Editing a nanobody against a Bacteroidales carboxypeptidase regulatory-like domain-containing protein

Target sequence: MKTSKLFTAFLAILGFQTQSCTEVEEAPDEYGCPYTTFKTNGTVQDENGNKIKGAEVNVNINVIIEREDSTGATHNDTIGQFNKASVSDKKGNYEVAMRGDGYGKFYYEVITNKDGYEPDTIRKEVQSKDLEHLKEGTWGTILKNKIDIVLKKK

Starting nanobody: DVQLVESGGGLVQAGGSLGLSCAASGTIPSNSLVGWYRQAPGKQREMVATSLSGGRLNYADSAKGRFTISRDNAKNTVYLQMNSLKPEDTAVYYCNYLKFLTRTRGKDYWGQGTQVTVSS

Computed backbone of the complex, before any changes:
């Protein structure tokens, strides 16, 4: 059993309903609403394995769900778009973390830029089951995707 | 079936603000995905903003920093506050409720739409 299922069942046993998770700009994660964090990390190197500092790594995640209309016909649709960037450090490491959703299929697009190098684009489709699951506090699940990047000099 | 009714649309000058409301006839579970979509003439319906339980909000790039989605579960009502409106925001705005059937599949419920027109 995943930890998030246990916590959800615990809340139900105590008579908590899912009715109280606020929809305001600030997430209510400190008061017991289960949540998901997308974490993307890895290294940026050149073709010779040298670490690259100062590369801007832009992570785009489109969340796709199969939607059923009133006639029973289905189509795929984007229900969430998440975008955040970070900059690789002196060891070539980068990490992008952003609050996300546990529903849907995840289409990653990772675009990396550094002066003197050709831009790099990596595209991946994954589901929750394909990613590493880590705990974040009592209520959080981290969906971790390791993506290593190799830049080519212009 | 849940019925969704939008209100608050109208004509507004560029740079102005407008608040949309969506009333639901039945209970919308707090763990459901609710959202606002829009469709301009000759264009496909596009996501504007969505809200999922756990407090996660998502906005289209065109709406970020200008629009705010919120919901009041006690009133079964979803809101969209639109600021700094531009002529390209002109569209019919639809309220949406997505009922999850599985983790990757859902069933849509749509409102009738409310017209927003932004004049220069």
């Amino acid at each position: 059993m995943k930890t998030s299922k246990l916590f959800t069942a615990f809340l139900a046993i105590l008579g908590f309903q899912t009715q109280s998770c606020t929809e305001v700009e600030e997430a209510p994660d400190e008061y017991g609403c289960p949540y998901t964090t997308f974490k993307t990390n890895g290294t940026v190197q050149d073709e010779n394995g040298n670490k690259i500092k100062g590369a801007e790594v832009n992570v785009n995640i489109n969340v796709i769900i199969e939607r059923e209309d009133s006639t029973g016909a289905t189509h795929n649709d984007t229900i969430g778009q998440f975008n955040k960037a970070s900059v690789s450090d002196k060891k070539g490491n980068y990490e992008v973390a952003m609050r996300g959703d546990g529903y849907g299929k995840f289409y990653y697009e990772v675009i990396t830029n550094k002066d003197g190098y050709e831009p790099d684009t990596i595209r991946k489709e994954v589901q929750s089951k394909d990613l590493e699951h880590l705990k974040e506090g009592t209520w959080g699940t981290i969906l971790k995707n390791k993506i290593d990047i190799v830049l080519k000099k212009k | 079936d849940v019925q969704l009714v939008e209100s608050g649309g109208g004509l507004v000058q560029a740079g102005g603000s407008l608040g949309l409301s969506c009333a639901a006839s039945g209970t919308i579970p707090s763990n459901s995905l609710v959202g606002w979509y829009r469709q301009a003439p000759g264009k496909q319906r596009e996501m504007v903003a969505t809200s999922l339980s756990g407090g996660r909000l998502n906005y289209a790039d065109s709406a970020k920093g200008r629009f705010t989605i919120s919901r009041d579960n006690a009133k079964n009502t979803v809101y969209l506050q639109m600021n700094s409106l531009k002529p390209e925001d002109t569209a019919v705005y639809y309220c949406n409720y997505l009922k999850f059937l599985t983790r990757t599949r859902g069933k849509d419920y749509w409102g009738q739409g409310t017209q927003v027109t932004v004049s220069s």

The site includes the target's Ile65 to Glu68 strand, Ile79 and Phe82, and a loop holding Asp101, Tyr103 and Gly104. The binder's CDR3 lies along the strand, while CDR1 reaches target Ile79 and CDR2 reaches target Phe82 and Asp101. Numbering runs sequentially along each chain, without an antibody scheme.

All structures and outcomes here come from computation, not measurement. Each candidate edits the binder and is compared with the working design, the best so far.

Problem. How does S53L, in CDR2, change predicted affinity?

Solution. It probably raises it. Binder Ser53 has no stable contact, whereas leucine rests against target Val63, Ile79 and Asp101 and forms a backbone hydrogen bond with Ile79. In this shifted pose, those gains seem to outweigh binder Arg56 leaving target Phe82. S53L is carried forward.

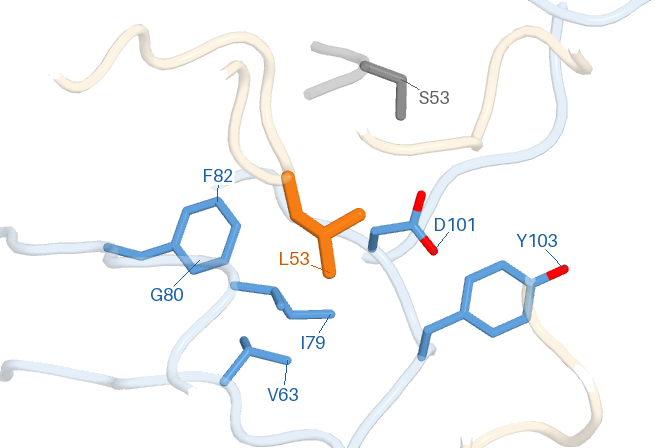
S53L near target Val63, Ile79 and Asp101, with the old side chain gray, the new one orange and target residues blue. Here and below, any dashes link polar atoms that lie close in one sampled model; some don't hold up in repeat predictions, and the text doesn't count them.

Problem. Is T104I+G106K+K107Y, in CDR3, a favourable change?

Solution. No, the prediction is unfavourable. Binder Thr104 and Gly106 make backbone hydrogen bonds to the target strand at Glu66 and Glu68, and binder Lys107 touches Glu68. The candidate binds in a different pose, where only Lys106 of the edited residues holds a contact, with target Ile65. Losing the strand pairing is a plausible cause.

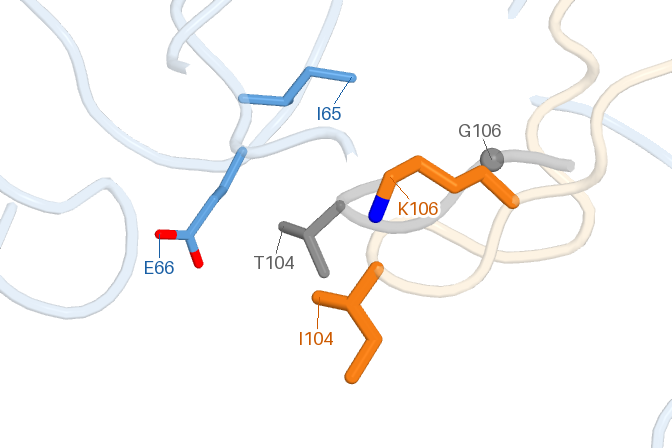
T104I+G106K beside target Ile65 and Glu66.

Problem. Is L52V, in CDR2, a gain, a loss or a wash?

Solution. A predicted loss. Binder Leu52 lies against target Ile79, while the shorter valine finds no lasting partner. Binder Arg56 regains target Phe82 as the pose shifts, but this apparently cannot make up for the lost reach.

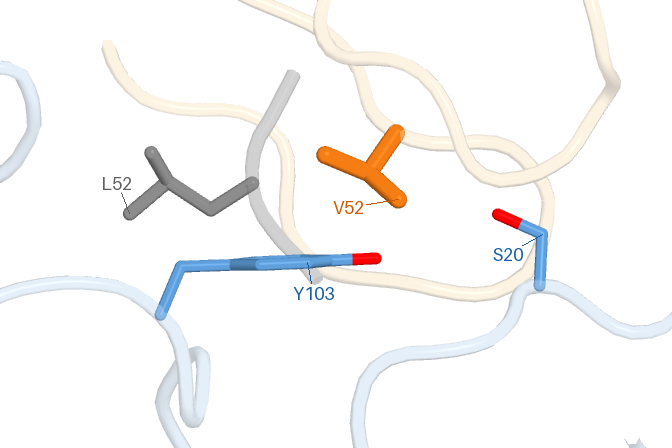
L52V with target Ser20 and Tyr103.

Problem. With P29E+R103P+T104V, in CDR1 and CDR3, would binding remain the same?

Solution. No, it is predicted to increase. Binder position 29 makes no regular contact either way. Binder Pro103 gives up arginine's contacts with target Gly102 and Tyr103 but keeps the backbone bond to Gly104. Binder Val104 keeps threonine's contacts and adds target Gln127. The pose shifts, bringing binder Leu52 and Arg56 against target Asp101.

Proline may stiffen the loop, and valine suits an extended backbone, though no single edit can be credited. All three are carried forward.

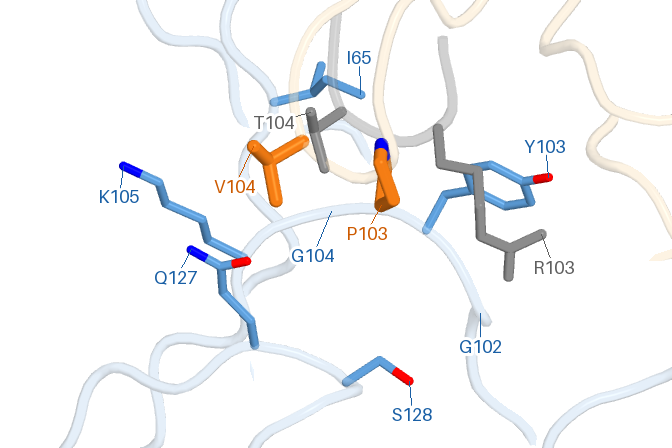
R103P+T104V near target Gly104, Lys105 and Gln127.

Problem. What does N58I+L98Q+R105K, in CDR2 and CDR3, do to the strength of the complex?

Solution. It is predicted to weaken it greatly, leaving no reliable binding mode. In the working design, binder Asn58 grazes target Ile79 and Gly80, Leu98 sits against target Ile65 and Arg67, and Arg105 forms a salt bridge with target Glu68. A polar glutamine beside Ile65 is a reasonable suspect, but the edits are not separated.

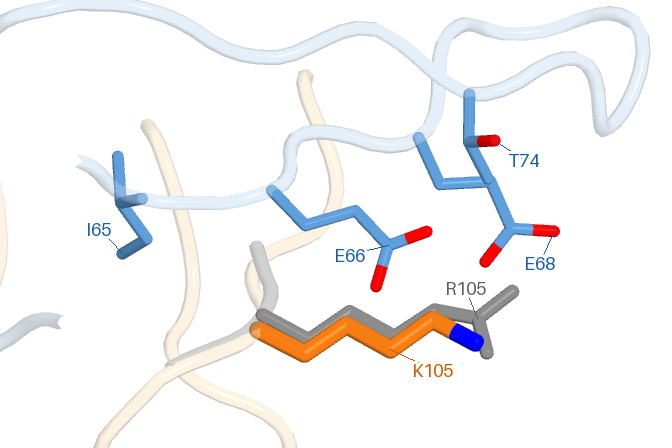
R105K near target Glu66 and Glu68.

Problem. Is R56N+P103R+V104T, in CDR2 and CDR3, a good or bad idea for binding?

Solution. A bad one, as predicted binding drops. Binder Arg56 touches target Phe82, hydrogen-bonds to the Ile79 backbone and forms a salt bridge with Asp101. Asparagine contacts target Arg99 to Asp101, but offers Asp101 only a neutral hydrogen bond. The two CDR3 reversions keep their backbone bonds, so the lost charge pair may matter, although they could contribute too.

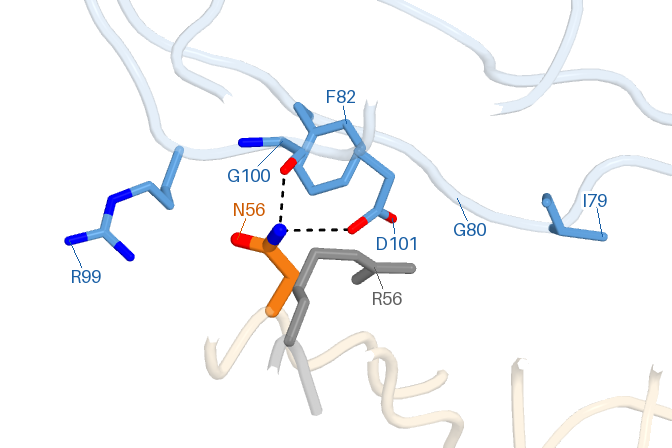
R56N near target Ile79, Phe82 and Asp101.

Problem. How does L57P, in CDR2, change predicted affinity?

Solution. It probably lowers it sharply. Binder Leu57 touches target Glu23 and Val24, and proline keeps only Val24. Neighbouring Arg56 also loses target Phe82 and Asp101, salt bridge included. Proline's constrained backbone likely distorts this stretch, spreading the damage beyond the edited residue.

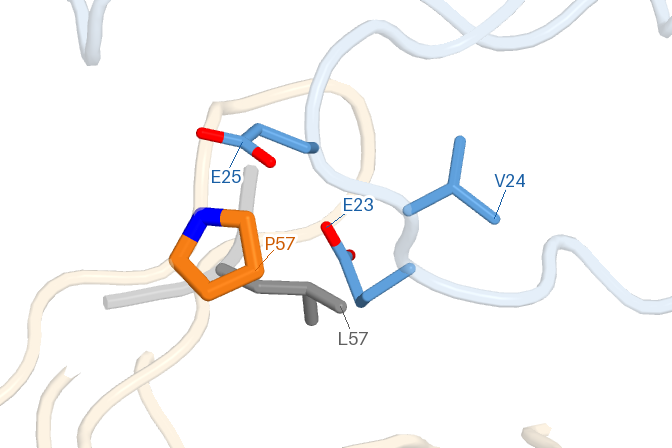
L57P beside target Glu23 and Val24.

Problem. Is G55L+R105N+D108K, in CDR2 and CDR3, a favourable change?

Solution. No, the prediction is strongly unfavourable, and the binder cannot be placed with confidence. Binder Gly55 normally makes a backbone bond with target Val24, while Arg105 and Asp108 form salt bridges with target Glu68 and Arg67 respectively. Removing one charge and reversing the other probably spoils that match, and leucine may crowd the CDR2 turn.

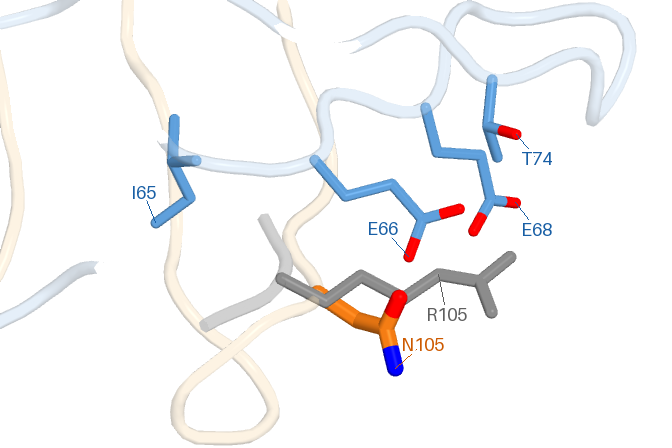
R105N near target Glu66 and Glu68.

Problem. Is N31D+L53G+R105K, with an edit in each CDR, a gain, a loss or a wash?

Solution. A predicted gain. Binder Asp31 stays against target Tyr103 without asparagine's hydrogen bond. Binder Leu53 by now only brushes target Pro34, so its bulk seems dispensable, and glycine brushes Cys21 instead. Binder Lys105 preserves the salt bridge to target Glu68 and lies against both Glu66 and Glu68.

The pose shifts, and these contacts do not clearly explain the gain. It does suggest that R105K alone did not sink the fifth candidate. All three edits are carried forward.

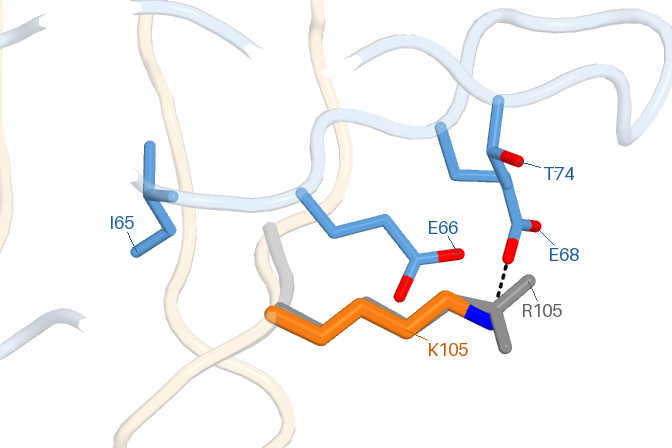
R105K beside target Glu66 and Glu68.

Problem. With N96V+F100L+T102P, in CDR3, would binding remain the same?

Solution. No, it is predicted to fall steeply, with no dependable placement. Binder Asn96 hydrogen-bonds to target Arg67, which valine's side chain cannot do. Binder Phe100 lies against target Ile65 and Tyr103, where leucine may fit less well. Binder Thr102 has no persistent contact, but proline could still reshape the loop.

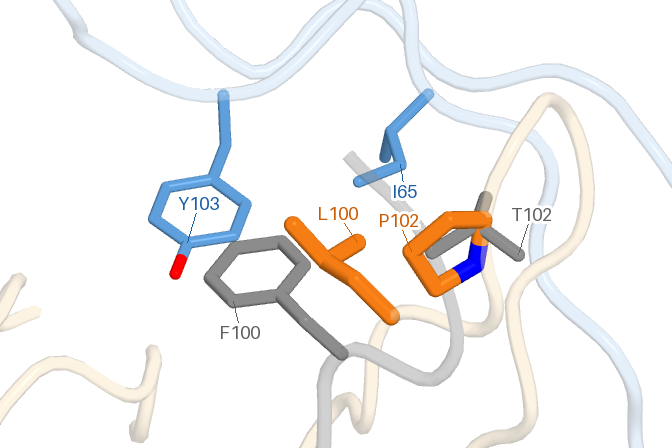
F100L+T102P near target Ile65 and Tyr103.

Problem. What does G54H, in CDR2, do to the strength of the complex?

Solution. Nothing notable is predicted. The backbone of binder Gly54 hydrogen-bonds to target Arg99, whereas histidine, in a shifted pose, touches target Cys21, Cys33 and Pro34. The trade seems about even, and the working design keeps glycine.

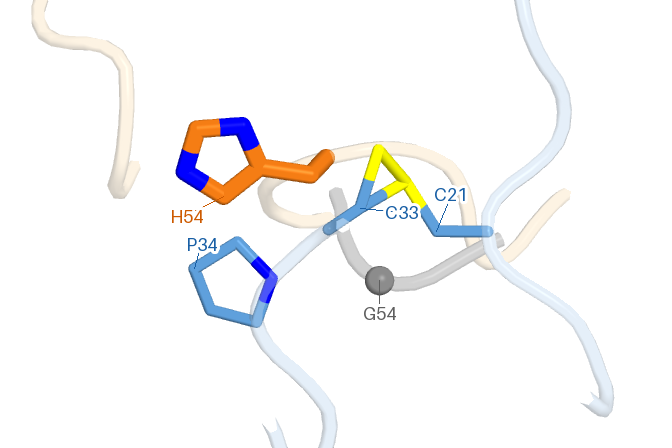
G54H near target Cys21, Cys33 and Pro34.

Problem. Is L33W+N96D+F100Y, in CDR1 and CDR3, a good or bad idea for binding?

Solution. A very bad one by prediction, yielding no trustworthy complex. Binder Leu33 fits against target Ile79, where tryptophan may be too large. Tyrosine adds a hydroxyl to the ring that meets target Ile65 and Tyr103. Aspartate at binder position 96 could in principle pair with target Arg67, but any benefit is hidden here.

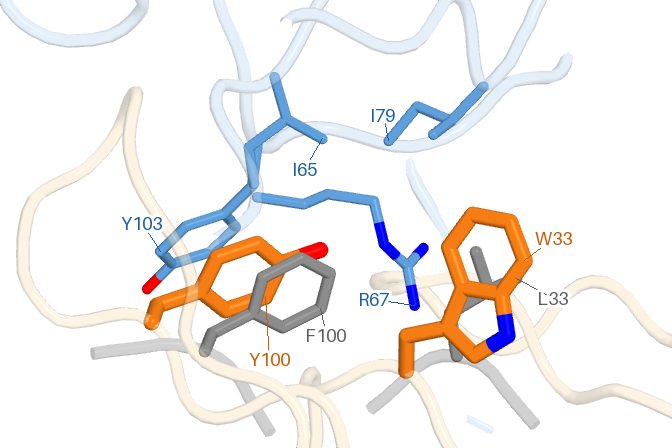
L33W+F100Y near target Ile65, Ile79 and Tyr103.

Problem. How does F100Y+V104G+G106W, in CDR3, change predicted affinity?

Solution. It probably lowers it greatly, and the binding mode becomes uncertain. Binder Val104 and Gly106 pair through their backbones with the target's Glu66 to Glu68 stretch. Glycine at 104 removes the side chain that meets target Lys105 and Gln127, and tryptophan at 106 may obstruct the pairing. The share due to F100Y remains unknown.

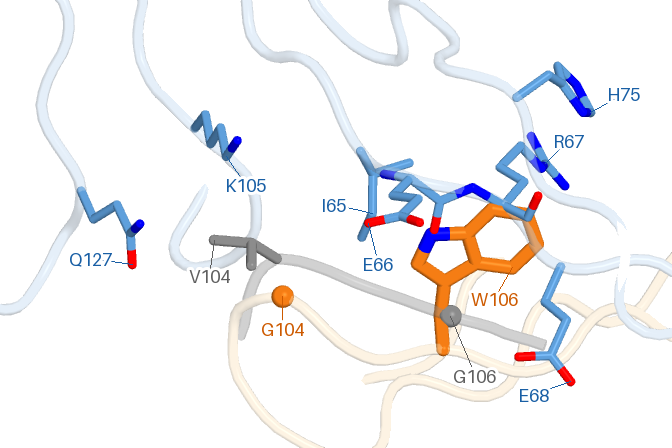
V104G+G106W along target Glu66, Arg67 and Glu68.

Problem. Is F100V+K107H+D108N, in CDR3, a favourable change?

Solution. No, it is predicted to be highly unfavourable, with no convincing docked structure. Valine removes the ring facing target Ile65 and Tyr103, and asparagine removes the charge facing target Arg67. Binder Lys107 only skims target Glu68, making its replacement the less likely cause.

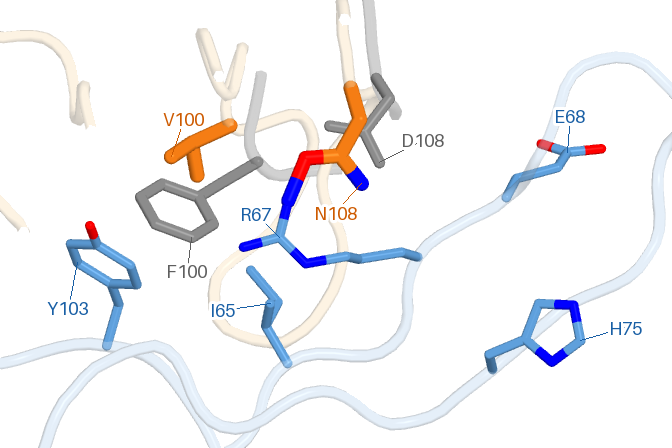
F100V+D108N near target Ile65, Arg67 and Tyr103.

Problem. Is L33W+N96L+F100R, in CDR1 and CDR3, a gain, a loss or a wash?

Solution. A large predicted loss, again without a credible binding mode. The edits add bulk by target Ile79, remove the hydrogen-bonding side chain facing target Arg67 and put a charge beside hydrophobic target Ile65. Any of these could be responsible.

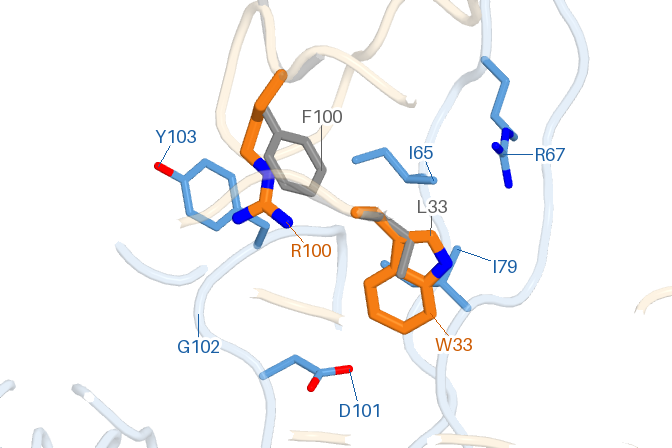
L33W+F100R near target Ile65, Ile79 and Tyr103.

The best design overall is the ninth candidate, P29E+N31D+S53G+R103P+T104V+R105K relative to the start. It is predicted to bind far better than the starting nanobody, through a confidently modelled interface.

Final sequence: DVQLVESGGGLVQAGGSLGLSCAASGTIESDSLVGWYRQAPGKQREMVATSLGGGRLNYADSAKGRFTISRDNAKNTVYLQMNSLKPEDTAVYYCNYLKFLTPVKGKDYWGQGTQVTVSS

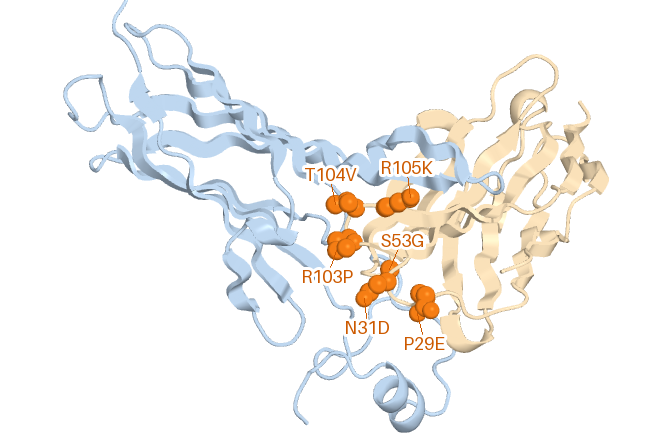
The whole final complex, with the target pale blue, the binder pale orange and side chains that differ from the start as orange spheres.

The predictions favour a CDR3 that pairs its backbone with target Gly104, Glu66 and Glu68, here through binder Pro103, Val104, Gly106 and Asp108. Around it, they favour a positive side chain at binder 105 for target Glu68, with Asp108 and Asn96 facing target Arg67. Binder Leu98 and Phe100 cover target Ile65, and Leu33 covers target Ile79. In CDR2, they favour leucines at 52 and 57, and Arg56 reaching target Asp101 and Phe82. Binder positions 53 and 54 appear more tolerant.

The clearest changes to avoid are proline at binder 57 and shortening Leu52 to valine. Bulk at binder 33 or 106, lost charge pairs and replacement of Asn96, Leu98 or Phe100 also fare poorly in the predictions, though that evidence comes only from combined edits.